Minibinder variants against spermine/spermidine acetyltransferase

The target is spermine/spermidine acetyltransferase from Betaproteobacteria.

Target sequence: MKINPDQSPDLSIMLKPVSQENWVACAKLELLPEQANLLAPNTNIYSIAESKFEPHYQPRAICMADQVIGFLMYCPDVDLPDPGLYWLFRFMLGAEYQGKGYGALAIRLALAEMKLAGARRVITMHKPSNQIASRLYQRMGFCEVGYADDGDVELELVC

Starting binder sequence: MSAYFKEADGTEADYRALKAAFFSMRKAIYENGLEDDPKSRELLRAILRLYAKAKFNRFEVEV

Here is the predicted structure of the unmutated complex.
Amino acid sequence: MKINPDQSPDLSIMLKPVSQENWVACAKLELLPEQANLLAPNTNIYSIAESKFEPHYQPRAICMADQVIGFLMYCPDVDLPDPGLYWLFRFMLGAEYQGKGYGALAIRLALAEMKLAGARRVITMHKPSNQIASRLYQRMGFCEVGYADDGDVELELVC
Amino acid sequence: MSAYFKEADGTEADYRALKAAFFSMRKAIYENGLEDDPKSRELLRAILRLYAKAKFNRFEVEV
Repeated sequence: MKINPDQSPDLSIMLKPVSQENWVACAKLELLPEQANLLAPNTNIYSIAESKFEPHYQPRAICMADQVIGFLMYCPDVDLPDPGLYWLFRFMLGAEYQGKGYGALAIRLALAEMKLAGARRVITMHKPSNQIASRLYQRMGFCEVGYADDGDVELELVC
Repeated sequence: MSAYFKEADGTEADYRALKAAFFSMRKAIYENGLEDDPKSRELLRAILRLYAKAKFNRFEVEV
């Protein structure tokens, strides 16, 4: 798929590399209390730290104009003999930005970046109880392809 | 509980073993012309899910 810069989303959503200017804002984004992972407190700061040690990880600040509203991270696979396999394994909007359509815009931009970089398949997962993520991913063209041992739903987009 | 968090003392070894199992199985499927066989594809997806969980620790989405 080819992105025409003149037809960017009207809501001014952009993905920016995590940088000196935005990493603190990414780290300070908060989820709703019921969304917080009490057993594995992986925060955006942990994901940002991971990206400094895994060069193929691609962390992105989700921005509405100059405002950081979310964070996502994807990567090409570097281990399997499957050229074009990409993983989308971190994706959040701050609590006050959820439920407003920004997730669809952000994932569309991330998929465009991945496709431009050579993605042929994108795999992601979500908790089975997460109906919002389920509907969002399916609207973006992901298909459910199975379940992980912990019950997470596996989804795949063929590009 | 540990579904989100792999134990440090075993995660690296488990990850490499799953990678080796995936490569071996994919090679066997290819050598036997079973790339399009539904059961062979399902088996590879099952191993791929285990591999991904070992590699990424967890998948996180809240939007």

All structures and binding outcomes here are computed predictions, not laboratory measurements.

Problem: Each mutant is made from the parent, the best binder so far, initially the starting sequence. Binder K19 forms a salt bridge with target D79, while binder Y51 hydrogen-bonds to target D77 and D79 and rests on L80 and W87. Does K19->N + Y51->K improve predicted binding?

Solution: No, it is a large regression, and the parent stays. The mutant cannot be placed reliably on the target. Disturbing both partners of target D79 may be responsible, though their effects cannot be separated.

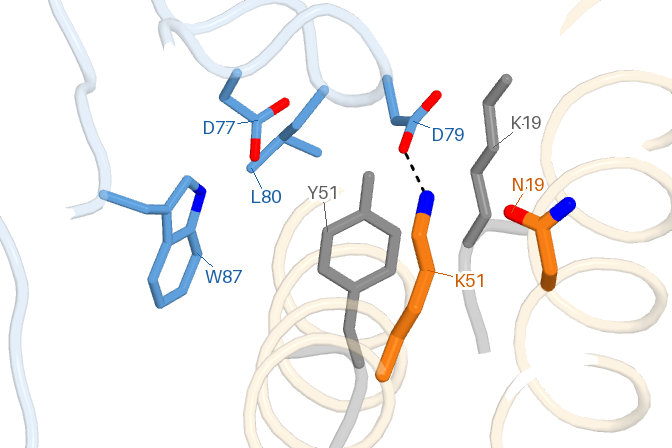
K19->N + Y51->K near target D77, D79, L80 and W87, with old side chains gray, new ones orange and target residues blue. Each close-up shows one of several predicted models, with close polar atoms joined by dashes; the text counts only contacts that most of the models share.

Problem: Binder L48 touches target L80 and W87, and binder F56 sits among target Y57, C75, W87 and F89. Binder E62 meets target L31 and Q35 and pairs with the backbone of F91 and L93. What does L48->V + F56->H + E62->G do to binding?

Solution: It greatly weakens predicted binding and is dropped. No dependable pose emerges. Smaller or more polar side chains probably cover the hydrophobic surface poorly, and glycine may loosen the binder's strand.

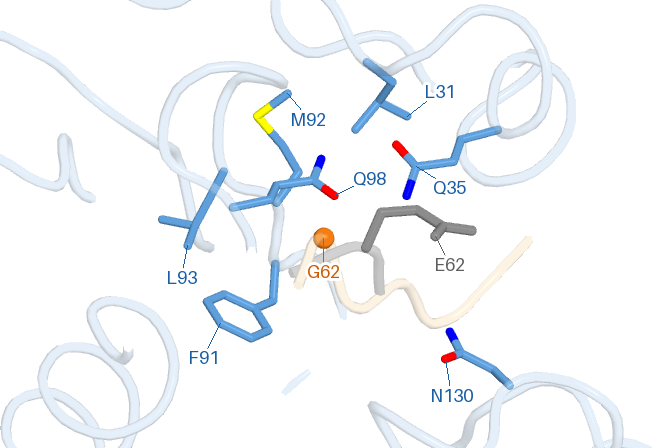
E62->G beside target L31, Q35, F91 and L93.

Problem: Binder R45 and K55 form salt bridges with target E156 and D79 respectively, and the backbone of binder R58 bonds to target R90. Is it correct to say that R45->E + K55->E + R58->W outperforms the parent?

Solution: Incorrect; it is predicted to underperform badly, and its placement is uncertain. The new glutamates would face target carboxylates, so repulsion is a plausible cause.

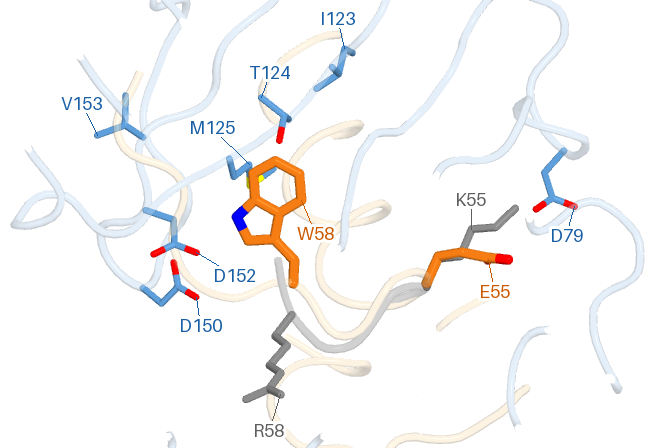
R58->W + K55->E laid onto the parent's pose, with target D79, M125, D150 and D152.

Problem: Binder R26 lies against target P81 and hydrogen-bonds to its backbone. Binder E60 touches target R90 and pairs with the backbone of F89 and F91. Does R26->H + E60->D represent an improvement?

Solution: Yes, a large predicted improvement, and both substitutions are carried forward. Binder H26 still touches target P81 but lacks the hydrogen bond, and binder D60 keeps the glutamate's contacts. These contacts do not explain the gain.

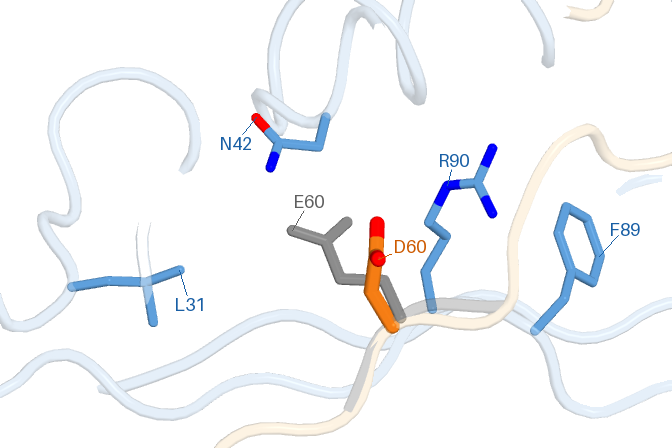
E60->D beside target N42, F89 and R90.

Problem: Binder F22 leans on target L80 and P81, binder R49 bonds to target E154 and the Y147 backbone, and binder E62 hydrogen-bonds to target Q35. What does F22->W + R49->H + E62->T do to binding?

Solution: It sharply weakens predicted binding, so the parent stands. There is no trustworthy pose to inspect, but histidine, shorter and mostly neutral, would struggle to replace arginine's salt bridge.

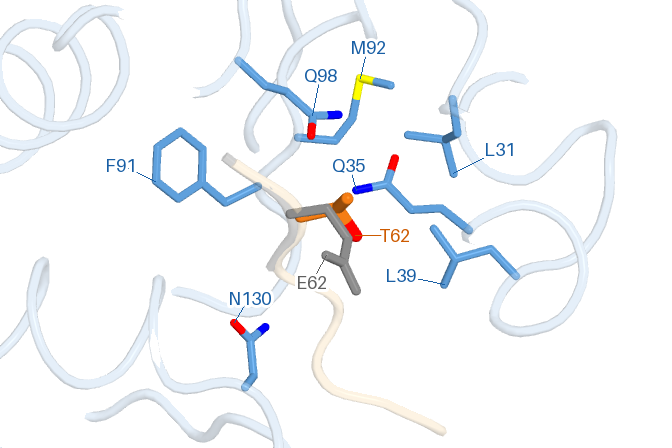
E62->T near target L31, Q35 and F91.

Problem: In the binder's second helix, F22 contacts target L80 and P81, while binder M25 has no steady target partner. Is it correct to say that F22->Y + M25->A outperforms the parent?

Solution: Correct; it is predicted to bind better and becomes the parent. Binder Y22 keeps the ring contacts and adds a hydrogen bond to target D82, and binder H26 now bonds to the target's P81 backbone. The added hydroxyl plausibly suits this acidic loop, although M25->A may contribute.

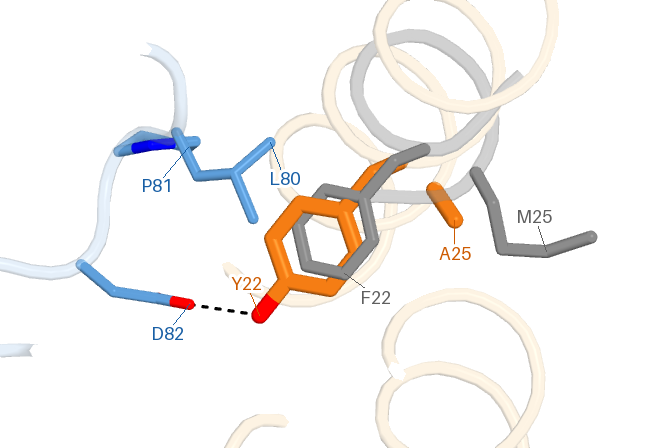
F22->Y + M25->A with target L80, P81 and D82.

Problem: Binder K53 forms salt bridges with target D150 and D152. Binder F59 nestles among target W87, L88, F89, T124 and M125, and binder V61 among target F91, H126, A133 and Y137. Does K53->R + F59->L + V61->A improve binding?

Solution: No, the prediction is a large regression with no reliable arrangement, and the mutant is discarded. Arginine preserves the charge, so suspicion falls on the smaller hydrophobic side chains, which may underfill their sites.

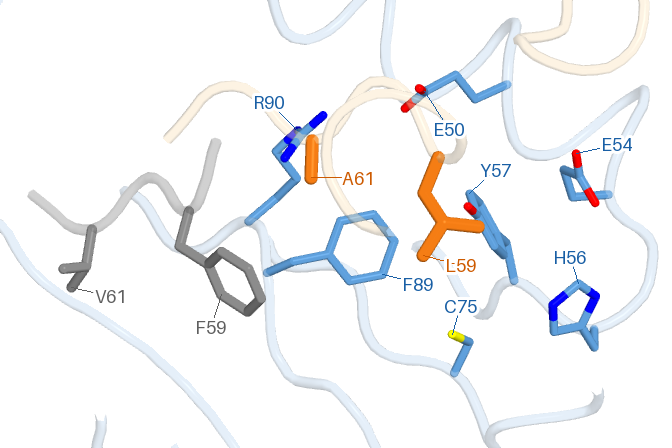
F59->L + V61->A laid onto the parent's pose, with target Y57, C75, F89 and R90.

Problem: Binder F23 covers target D79, L80 and P81, binder F56 fills the site by target Y57 and C75, and binder V63 touches target F91 and L93. What does F23->Y + F56->L + V63->I do to binding?

Solution: Modelled binding is much weaker, and the parent stays. The binder shifts, with its Y23 bonding to the target's D79 backbone and its I63 keeping valine's partners. Binder L56 touches target W87, F89 and M125 but misses Y57 and C75, and binder Y51 loses its bond to target D77. The F56 ring may help hold the binder in place.

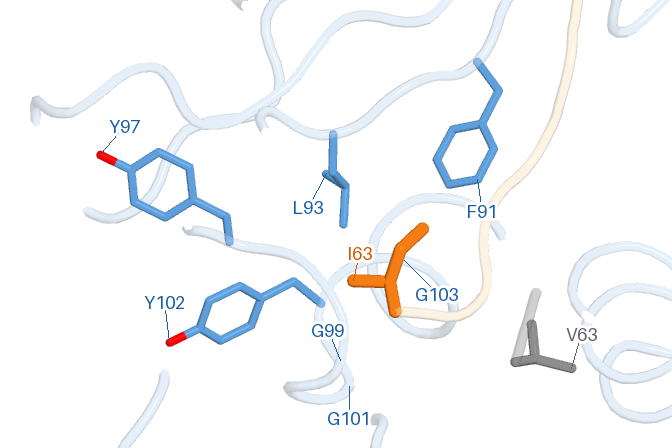
V63->I near target F91, L93 and G103, with the parent laid onto the mutant's pose.

Problem: Binder K19 pairs with target D79, and binder F59 occupies the hydrophobic site around target W87, F89 and M125. Is it correct to say that K19->Q + F59->Q outperforms the parent?

Solution: Incorrect; its computed binding is far poorer. Binder Q19 trades the salt bridge for a bond to the target's D79 backbone, while binder Q59 only grazes target N42 and R90. Vacating the hydrophobic site is probably costly, as the lost charge may be.

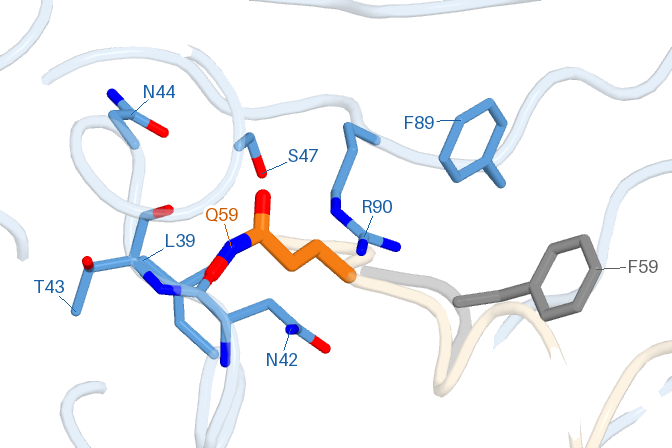
F59->Q with target N42, F89 and R90.

Problem: Binder L18 makes no lasting target contact, and R58, in the loop before the binder's strand, touches target N42 and bonds through its backbone to target R90. Does L18->I + R58->Y represent an improvement?

Solution: Yes, predicted binding improves, making this the parent. Binder Y58 lies against target P41, Y46, E50, F89 and R90 and hydrogen-bonds to S47 and E50. Binder N57 gains a bond to target Y46. Tyrosine seems suited to this partly aromatic, partly polar patch, though binder I18, still off the interface, could help indirectly.

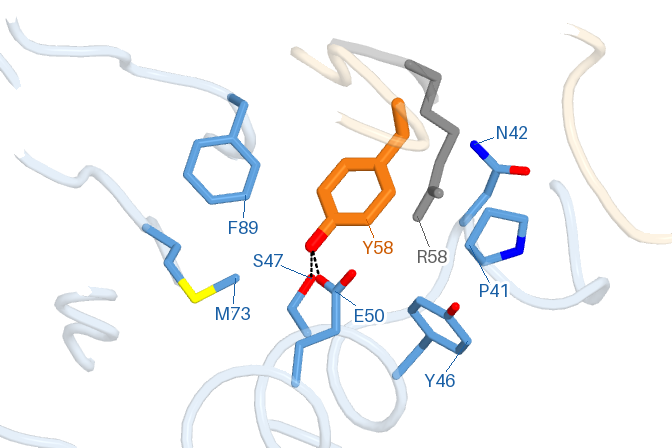
R58->Y among target P41, Y46, S47, E50 and F89.

Problem: Binder Y58 occupies that patch, and binder D60 now has a hydrogen bond to target N42 and a salt bridge to R90. What does Y58->P + D60->E do to binding?

Solution: It weakens predicted binding greatly, and the parent is kept. Binder E60 retains the strand pairing and salt bridge but not the bond to target N42. Binder P58 reaches only target N42 and R90. Giving up the tyrosine's contacts may be the cost in this sequence.

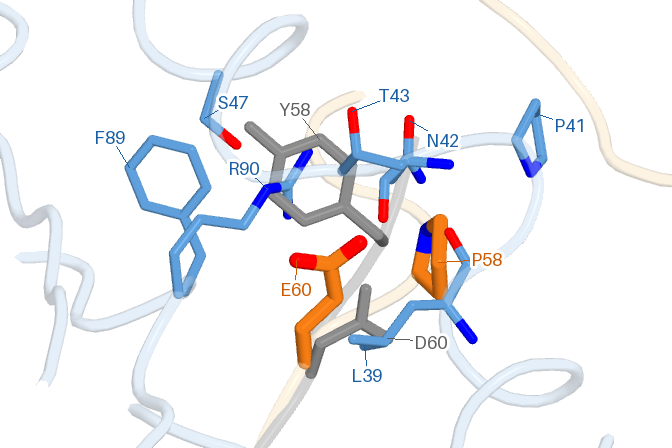
Y58->P + D60->E near target P41, N42, F89 and R90.

Problem: Binder F23 rests on target D79, L80 and P81. Binder L48 and A52 both touch target W87, with the leucine also reaching I123. Is it correct to say that F23->R + L48->F + A52->I outperforms the parent?

Solution: Incorrect; it is predicted to fall far short. Binder F48 reaches more of the target and binder I52 stays on target W87, but binder R23 only bonds to the target's D79 backbone, and binder H26 loses its bonds to target P81 and D82. Extra bulk and the missing ring may loosen the hold on this loop.

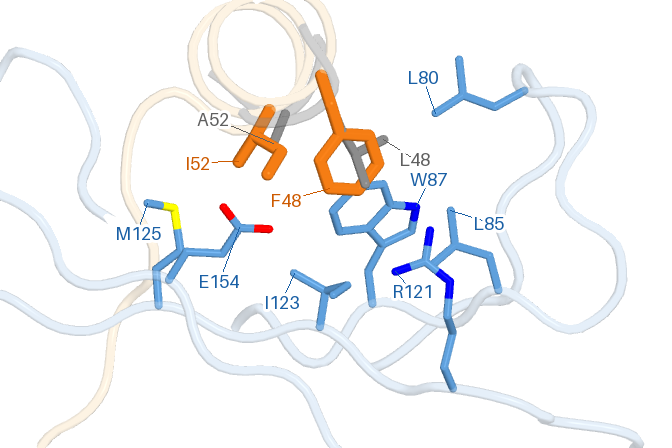
L48->F + A52->I against target L80, L85, W87 and I123.

Problem: Binder F23 lies along that same loop, binder Y58 bonds to target S47 and E50, and binder V63 meets target F91, L93 and L136. Does F23->L + Y58->P + V63->I improve binding?

Solution: No, it is a predicted regression. Binder I63 adds target I132, but binder L23 retains only target P81, and binder P58 offers just a backbone bond to target R90. Losing the aromatic contacts probably outweighs any gain.

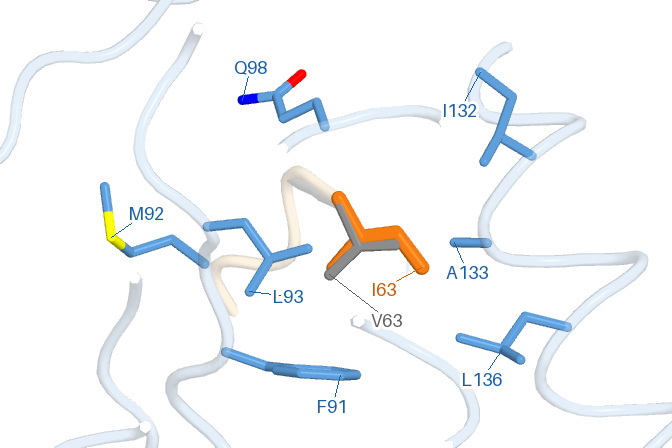
V63->I among target F91, L93, I132 and L136.

Problem: Binder R49 forms a salt bridge with target E154 and bonds to the Y147 backbone, while binder Y58 sits by target Y46, S47 and E50. What does R49->E + Y58->F do to binding?

Solution: Predicted binding drops steeply, and the parent remains. Binder E49 puts a negative charge beside target E154, and the pose moves, bringing binder F58 into the site that binder F59 fills in the parent. Repulsion and the missing hydroxyl could both drive this rearrangement.

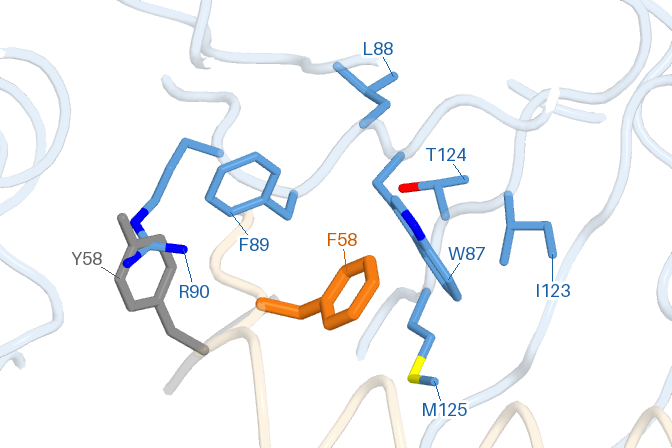
Y58->F with target W87, L88, F89, T124 and M125.

Problem: Binder Y22 hydrogen-bonds to target D82, and binder R49 engages target G146, Y147 and E154. Is it correct to say that Y22->F + R49->K outperforms the parent?

Solution: Incorrect; it is expected to bind far worse, and no convincing pose is found. Charge is conserved, which suggests that the tyrosine hydroxyl, arginine's reach and hydrogen bonding, or both matter.

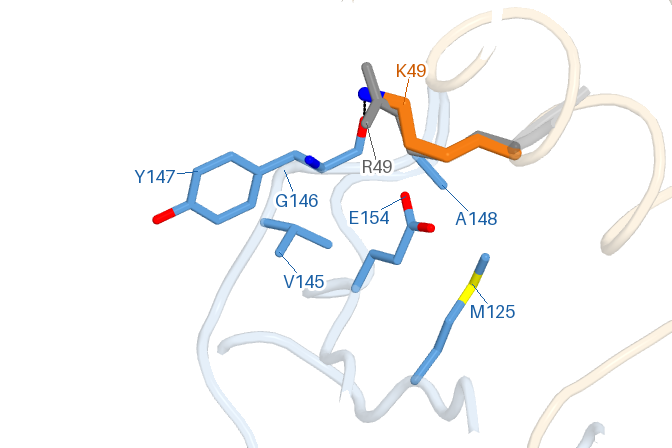
R49->K near target G146, Y147 and E154.

Problem: D9, in a binder loop, has no steady target contact. Binder Y58 covers the patch around target Y46, and binder D60 bonds to target N42 and R90. Does D9->G + Y58->P + D60->E represent an improvement?

Solution: Yes, a predicted improvement, and all three substitutions are kept. Binder P58 touches target A40 and bonds through its backbone to N42 and R90. Binder E60 keeps the strand pairing, and binder K55 switches from target D79 to E54. Since Y58->P + D60->E alone fares far worse on the same parent, D9->G makes the difference. Glycine has no steady target contact either, so it may act by letting the binder's loop relax.

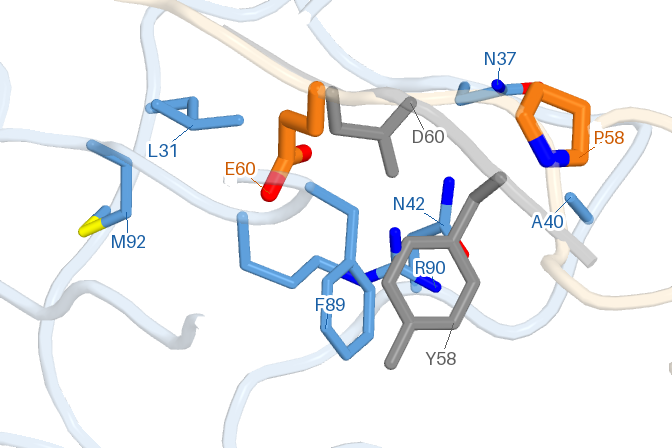
Y58->P + D60->E with target A40, N42, F89 and R90.

Problem: Binder R49 and K55 form salt bridges with target E154 and E54 respectively, and binder Y51 links target D77, D79, L80 and W87. What does R49->F + Y51->R + K55->L do to binding?

Solution: It weakens computed binding severely and is dropped. Binder F49 lies on target I123, M125, V145 and E154, while binder L55 has no steady partner. Binder R51 forms salt bridges with target D77 and D79 but leaves W87. The new contacts apparently cannot repay the lost salt bridges and ring packing.

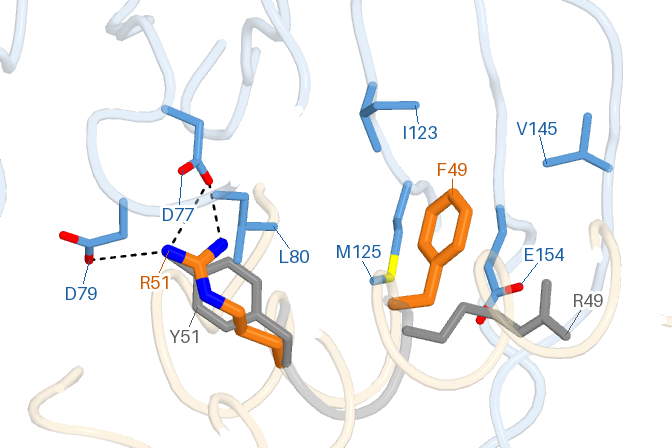
R49->F + Y51->R near target D77, D79, M125 and E154.

Problem: Binder A3 only brushes target Y46, and binder E62 touches target L31 and hydrogen-bonds to Q35. Is it correct to say that A3->F + E62->F outperforms the parent?

Solution: Incorrect; predicted performance is on par, so the parent stays. Binder F3 meets target P41 and Y46. Binder F62 rests on target L31, Q35 and M92 with its backbone pairing intact. Added packing may offset the lost hydrogen bond and the loss of contacts by binder N57 and P58.

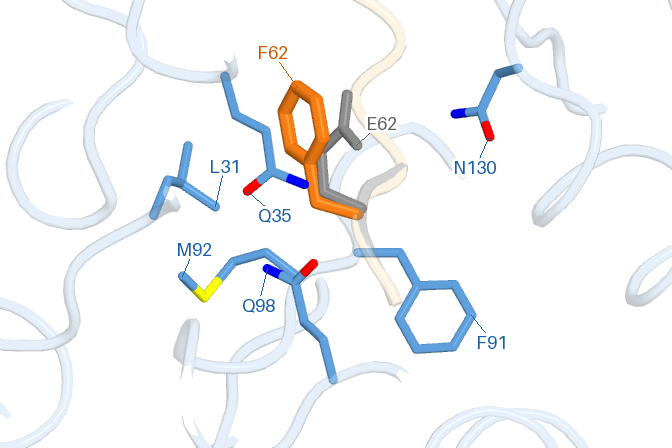
E62->F beside target L31, Q35 and M92.

The best design carries D9->G + L18->I + F22->Y + M25->A + R26->H + R58->P, with position 60 back at glutamate. It is predicted to bind far better than the start, with a confidently modelled interface.

Final binder sequence: MSAYFKEAGGTEADYRAIKAAYFSAHKAIYENGLEDDPKSRELLRAILRLYAKAKFNPFEVEV

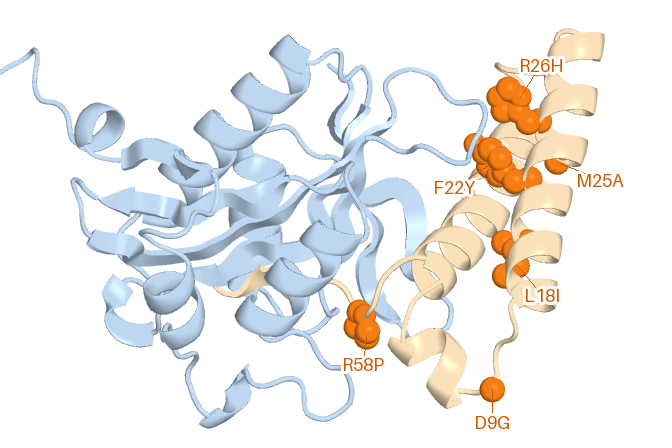
The whole final complex, with the target pale blue, the binder pale orange and side chains that differ from the start as orange spheres.

The predictions favor a binder whose strand, at positions 60 and 62, pairs with the backbone of target F89, F91 and L93, anchored by aromatic F56 and F59 and hydrophobic V61 and V63 on the binder. For the target's stretch from D77 to D82, they favor binder K19, the ring of F23, and hydrogen-bonding rings at Y22, H26 and Y51. Target D150, D152, E154 and E156 are best met by binder R45, R49 and K53, and target W87 by the modestly sized binder L48 and A52.

Binder position 58 depends on context: tyrosine serves well, and proline comes out ahead only alongside G9. Position 60 can hold either acidic residue, and position 62 accepts phenylalanine when paired with F3. Because the substitutions come in groups, most single-position preferences remain inferences. The predictions argue against placing acids opposite the target's acids, shrinking the hydrophobic anchors or making them polar, crowding target W87, and assuming that a similar side chain will preserve a hydrogen bond.